# A helical minibinder against a BrnT family toxin

## The starting complex

The starting design was an 89-residue minibinder that laid its second helix across a BrnT family toxin from Hyphomicrobiales, with its first and third helices contributing at the sides. All structures and outcomes described here were computed, and no binding was measured.

Target: MQHKYTWDEPKRVSNIEKHGIDFQDAVEVFSDPDALSFRSSAEHNEDRYLTIGRCNGRVITVVFTWRDEAIRLISARAARKEERQRYGP

Starting design: NKLIEALELAKKFFEKAKKILKKLKKLEKREEKLSEEERILFKRLLSALQHAVFAYLFMKKAGFPKSGEYERLFEEAKRFVEEQERKAQ

Predicted starting complex, target first:
Amino acid sequence: MQHKYTWDEPKRVSNIEKHGIDFQDAVEVFSDPDALSFRSSAEHNEDRYLTIGRCNGRVITVVFTWRDEAIRLISARAARKEERQRYGP
Amino acid sequence: NKLIEALELAKKFFEKAKKILKKLKKLEKREEKLSEEERILFKRLLSALQHAVFAYLFMKKAGFPKSGEYERLFEEAKRFVEEQERKAQ
């Protein structure tokens, strides 16, 4: 199996405990044609991004870095109210 | 069939990115004359275009062969987003 996504395994486990979302499922947002992606801070040269997209029928927010053609997941959580409004119906 | 589904998804992102980029360029030409609603739409379209660029890069790394048409569009889209981020700094 080719690795297009990476993450810290303890963080994957803790993310399930905290948010009920497995990184293995969260990557589904990247295949969502209606998802929105943007840099997490416009004021810095951060390589951190947010994607608001659908996963298992719900809208979630994934925080990740982009380096050397690889995505490294940092967190995945249910989208906040304003993020769901930004995503749309 | 997984290959057919992946090709259909790639086409969806390509067609969406093409429409978005065309609309963004029309809005960009009007810059200071844009209404508040048009400025909000501009920002949303940029986020959708950014996502389409990420989606294409991931599909390409998953083994999709190069397509000259796709490469030209998504490279143009990537440069457009980068230019807009630079302007916002």

On binder helix 1, L9, F13 and K16 met the target's S31–D34 stretch. On helix 2, R44 hydrogen-bonded to the backbone of target R86 and Y87, while S47, Q50 and H51 lay along the target strand containing S37. Further on, binder F54, L57 and F58 covered a largely aromatic target patch that included F30, Y49, F64 and W66. Binder K61 formed a salt bridge with target E69, and E85 on helix 3 formed another with target R39.

## The aromatic patch and its borders

The first mutant, F54N/K61H, was predicted to leave the stability of the complex about the same. The smaller, polar N54 kept target Y49 and W66 but no longer reached S37 or F64. H61 gave up the salt bridge to target E69, though it still rested against that residue and added contact with W66. Losses and gains may have offset each other, and the starting design was retained.

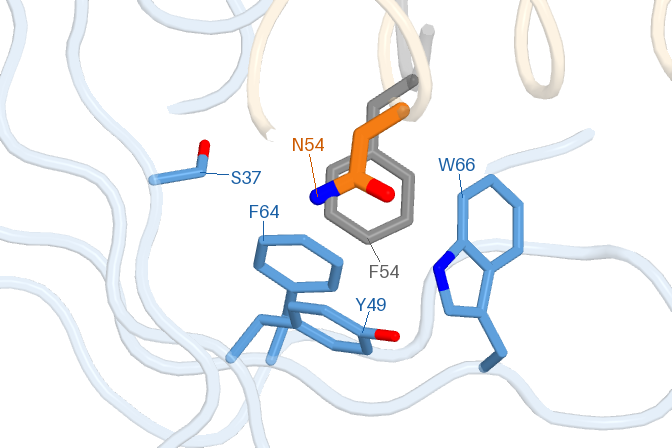
F54N beside target S37, Y49, F64 and W66, with the old side chain in gray, the new one in orange and target residues in blue. Only one of the repeated predictions is pictured each time, with dashes for its possible hydrogen bonds; the text follows the consensus of the predictions, so the two can differ.

L9H/Q89M was predicted to destabilize the complex. Binder L9 had packed against target S31, which the more polar histidine only grazed, while position 89 made no lasting contact as either residue. Although binder H51 gained a hydrogen bond to the backbone of target V29, the looser fit on helix 1 seemed the likelier cause of the outcome.

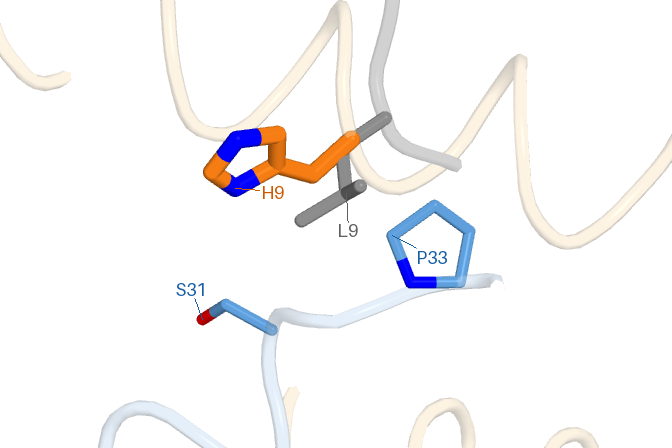
L9H with target S31 and P33.

The computed effect of A55G/E85L was to stabilize the complex. Leucine at 85 replaced the salt bridge to target R39 with packing, which the hydrocarbon part of an arginine side chain can support. Position 55 only brushed target F30 before and after, but binder F54 now reached F30, Q50 met target Y49, and H51 bonded to the backbone of target V29. Removing a methyl group may have let helix 2 settle closer, although neither change was tested alone. Both were carried forward in the best design so far.

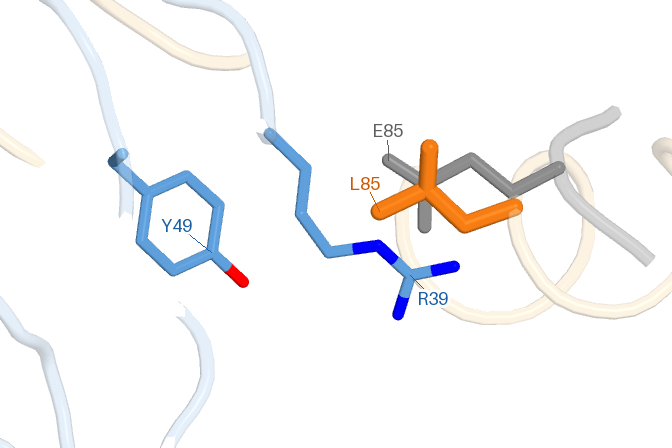
E85L with target R39 and Y49.

With F54N/G55A, the complex was predicted to be strongly destabilized. N54 again held only target Y49 and W66, losing F30, S37 and F64. The binder shifted, parting its F58 from target F30, its L57 from E69 and its H51 from the V29 backbone. Since F54N had been tolerated in the first mutant, its cost probably depended on the surrounding residues, and the restored alanine may have shared the blame.

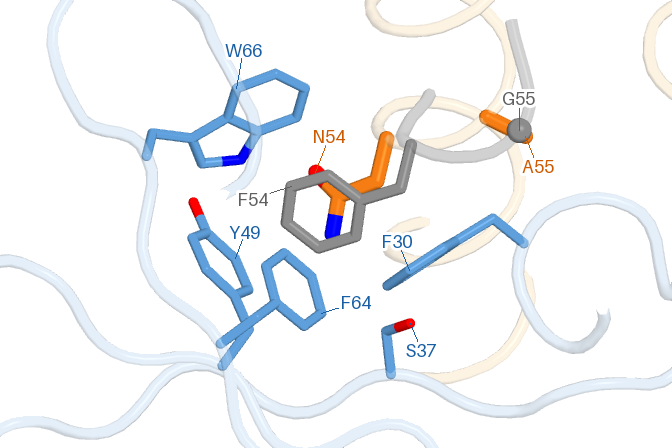
F54N/G55A among target F30, S37, Y49, F64 and W66.

## The P33 loop and the middle of helix 2

F13Q/R44Q was predicted to destabilize the complex severely, and the binder could not be placed reliably. Binder F13 had covered target S31, D32 and P33, and R44 had bonded to the backbone of target R86 and Y87. Glutamine offers neither a flat ring to lay against proline nor the reach and charge of arginine, so either loss could have mattered.

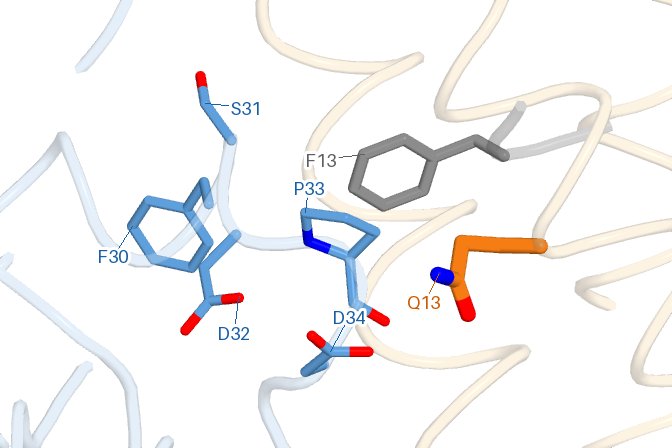
F13Q, overlaid on the earlier design's pose, beside target F30 through D34.

A large destabilization was also predicted for H51F/F54W, again without a dependable pose. Binder H51 had combined packing on target F30, A35 and L36 with hydrogen bonds to S37 and the backbone of V29 and D32. Phenylalanine retains a ring but lacks the nitrogens those bonds require. The bulkier tryptophan may also have overfilled the space at 54.

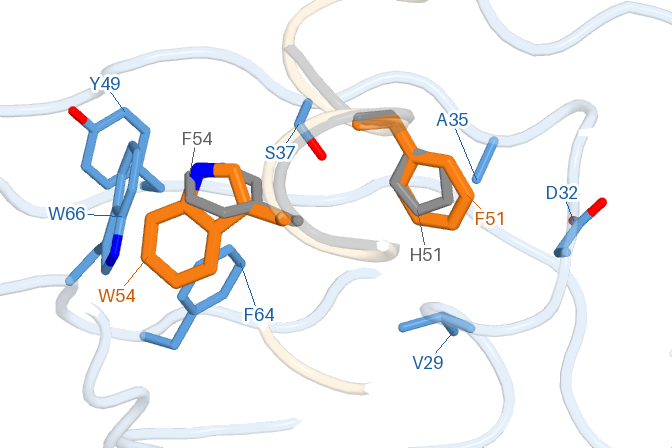
H51F/F54W, overlaid on the earlier design's pose, with target V29, D32, A35, S37, Y49, F64 and W66.

F54E/F58Y sharply destabilized the modelled complex and left its arrangement uncertain. Glutamate would bring a charge into the aromatic patch that binder F54 had filled. Tyrosine would add a hydroxyl where binder F58 had lain against target Y5, V27 and F30. Burying the charge seemed the greater liability, but the pair could not be separated.

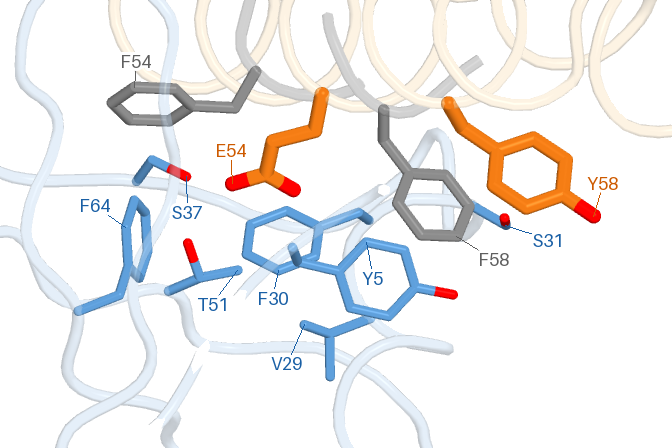
F54E/F58Y, overlaid on the earlier design's pose, near target Y5, F30, S37 and F64.

The mutant Q50E/F54Y was likewise predicted to be much less stable in complex, with no trustworthy pose. Binder Q50 had rested on target S37 and Y49, beside F54. The changes added a charge and a hydroxyl to these neighbouring sites, and both groups are costly to shield from water unless they find polar partners.

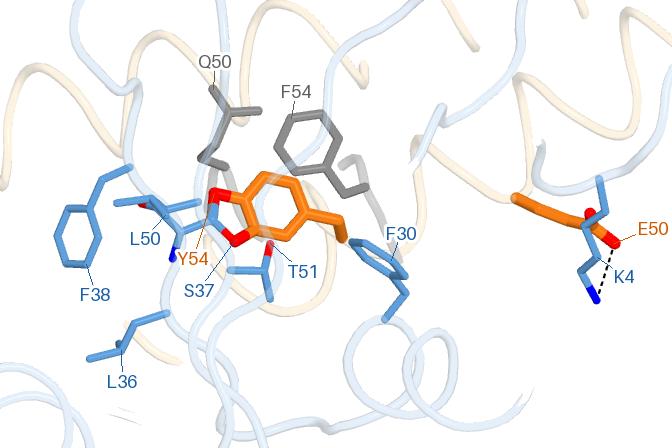
Q50E/F54Y near target F30, L36, S37, F38 and T51.

## The S37 strand and its surroundings

S47Y/K78G was predicted to destabilize the complex. Y47 preserved the serine's backbone hydrogen bond to target S37 and its packing on L36 and F38, and also reached R86. G78, however, lost the contact with target W66 and the salt bridge to E69 that binder K78 made in the best design so far. The pose moved, costing binder K16 and H51 their bonds to the backbone of target P33 and V29, respectively. New contacts, including binder F58 with target I71, apparently did not compensate.

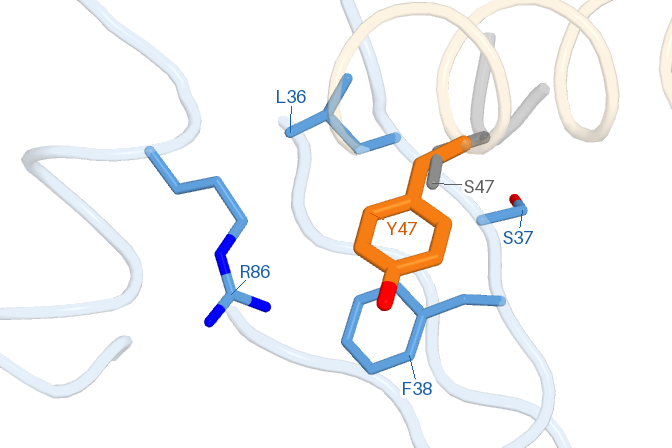
S47Y with target L36, S37, F38 and R86.

For F13Q/L57E, the prediction was a strongly destabilized complex with no well-defined pose. Besides removing the ring from the target's P33 loop, this mutant put an acid where binder L57 had packed on target W66, E69 and I71. Lost hydrophobic contact and repulsion from E69 were both plausible contributors.

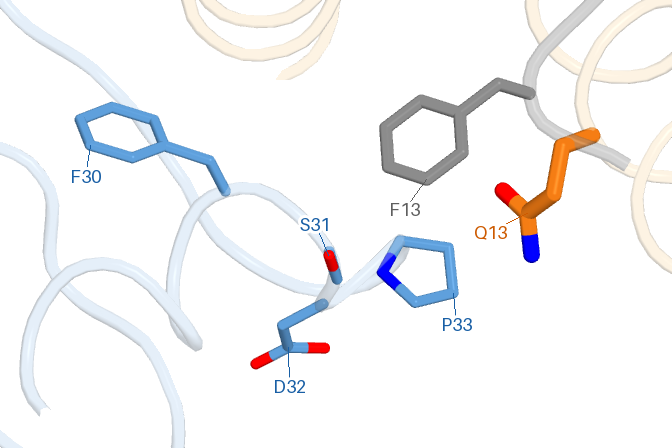
F13Q, overlaid on the earlier design's pose, with target F30, S31, D32 and P33.

A48F/Q50R was predicted to destabilize the complex greatly, and its placement was unreliable. Binder A48 had made only glancing contact with target A35 and L36, but that need not have meant there was room for a ring. Arginine also lengthened and charged the side chain facing target S37 and Y49. Crowding along the strand was a possible explanation.

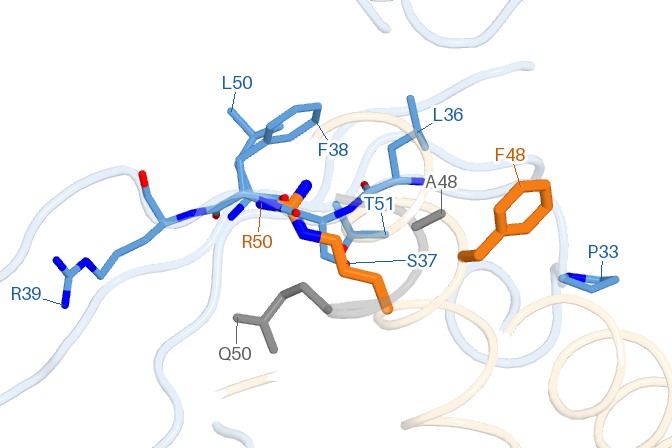
A48F/Q50R, overlaid on the earlier design's pose, near target P33, L36, S37, F38 and R39.

Combining F13I with A48W produced another large predicted destabilization and no convincing pose. Isoleucine kept binder position 13 hydrophobic but replaced the flat face on target P33 with a branched one. Tryptophan demanded even more space than phenylalanine beside target A35 and L36.

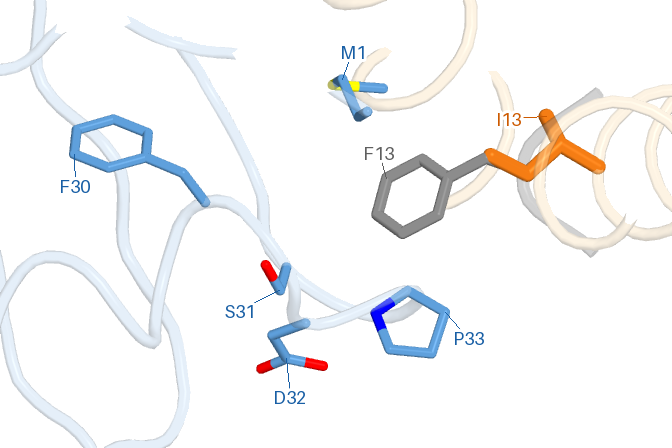
F13I near target F30, S31, D32 and P33.

S47A/F54V destabilized the predicted complex, though the binder kept a defined position. A47 retained the serine's contacts, as expected for a hydrogen bond made through the backbone. V54 reached only target F30, leaving S37, Y49, F64 and W66, and binder K78 lost its hold on target W66 and E69. This suggested that valine, although hydrophobic, was too short to span the patch.

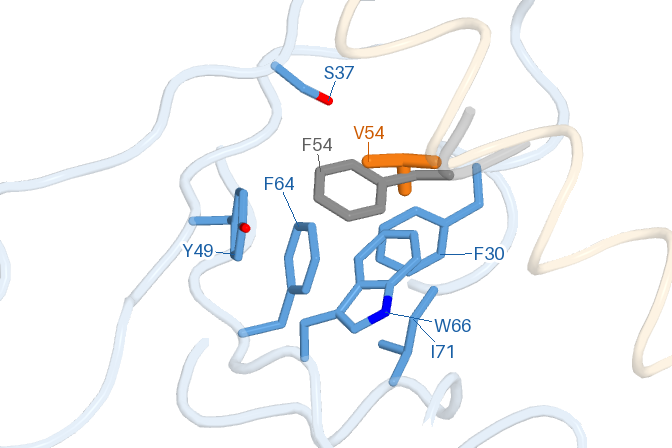
F54V with target F30, S37, Y49, F64, W66 and I71.

F13L/A62F was predicted to destabilize the complex heavily, leaving the pose unresolved. Leucine removed the aromatic face from target S31–P33, and phenylalanine added bulk where binder A62 had just skimmed target K4. Every replacement of F13 had fared badly, consistent with a preference for its ring, but each had come with a second change.

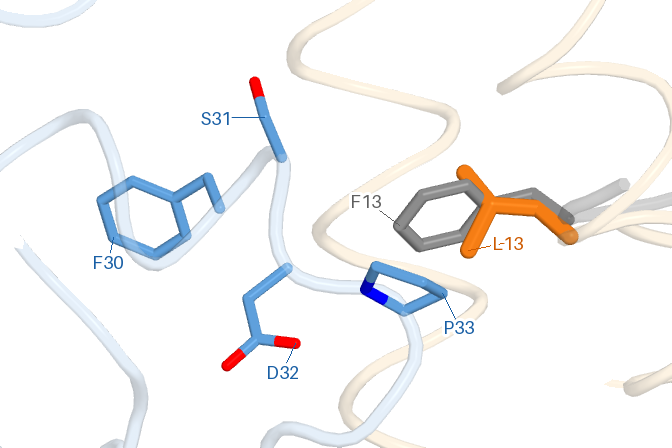
F13L beside target F30, S31, D32 and P33.

## The target's N terminus

K61Q/K78R was predicted to stabilize the complex. In the best design so far, binder K61 had lain against target K4 and bonded to the backbone of E69. Q61 instead bonded to the backbone of K4 and packed on both K4 and Y5. A neutral amide can donate and accept hydrogen bonds, and it may have relieved repulsion between the lysines. R78 kept the contact with target W66 but lost the E69 salt bridge. The new contacts pointed to position 61, without isolating it, and both changes were carried forward.

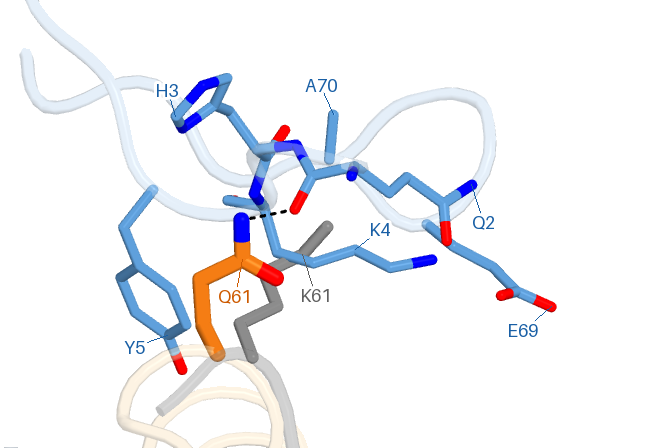
K61Q with target Q2, H3, K4, Y5, E69 and A70.

Q61H/L85F was predicted to destabilize this complex markedly, and no reliable pose emerged. Binder Q61 had fitted against target K4 and Y5, while L85 had packed on target R39 and bonded to it through its own backbone. Stiffer rings may have been unable to reproduce either fit.

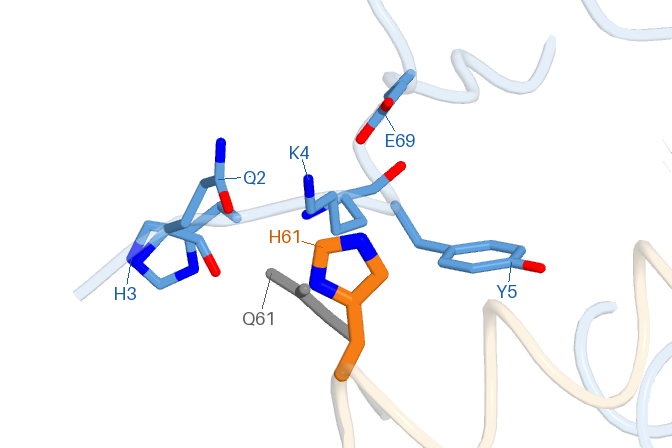
Q61H, overlaid on the earlier design's pose, near target Q2, H3, K4, Y5 and E69.

The predicted result of F54N/Q61H was a large destabilization. N54 kept only target Y49 and W66, giving up F30, S37, F64, I71 and a backbone hydrogen bond to Y5. H61 left target K4 and Y5 for W66 and E69. Binder H51 also lost its bond to target V29, while E82 gained a salt bridge to target R39. N54 and H61 made the same contacts as in the first mutant, so the different outcome probably reflected comparison with a better-fitting design that had more to lose.

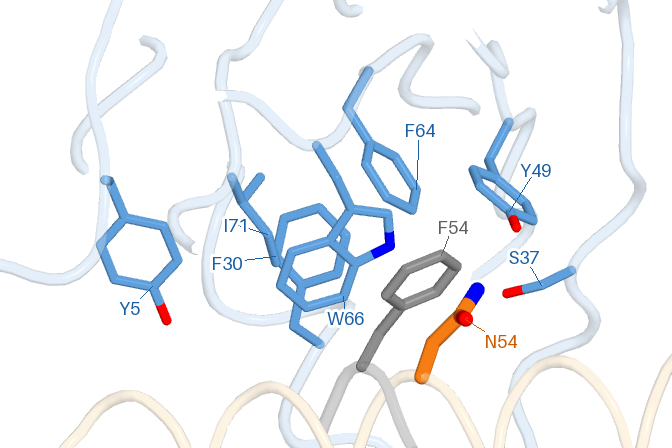
F54N with target Y5, F30, S37, Y49, F64, W66 and I71.

## The assembled interface

The best design overall carried A55G/K61Q/K78R/E85L. It was predicted to form a far more stable complex than the starting design, with a confidently modelled interface.

Final design: NKLIEALELAKKFFEKAKKILKKLKKLEKREEKLSEEERILFKRLLSALQHAVFGYLFMKQAGFPKSGEYERLFEEARRFVEEQLRKAQ

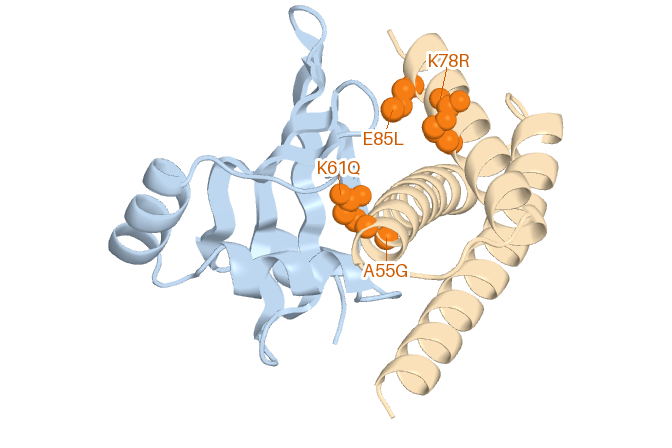
The final complex, with the target in pale blue, the binder in pale orange and side chains that differ from the start as orange spheres.

Because changes came in pairs, preferences at single positions remained inferences. The predictions favored a hydrophobic centre on the binder: phenylalanine at 54 spanning target F30, Y49, F64 and W66, with L57 on target W66 and I71, and F58 on target Y5, V27 and F30. Beside it, they favored histidine at 51, able both to pack and to hydrogen-bond, a neutral Q50, and a small residue at 47, whose backbone paired with target S37.

At the edges, the favored binder kept L9 and F13 against target S31–P33, K16 paired with target D34, and R44 reaching the backbone of target R86 and Y87. It combined glycine at 55 with leucine at 85 against target R39, and glutamine at 61 on target K4 and Y5 with arginine at 78 on target W66. The predictions generally disfavored shortening F54, adding charge at 50, 54 or 57, removing the ring at 13, and placing bulky aromatics at 48 or 62.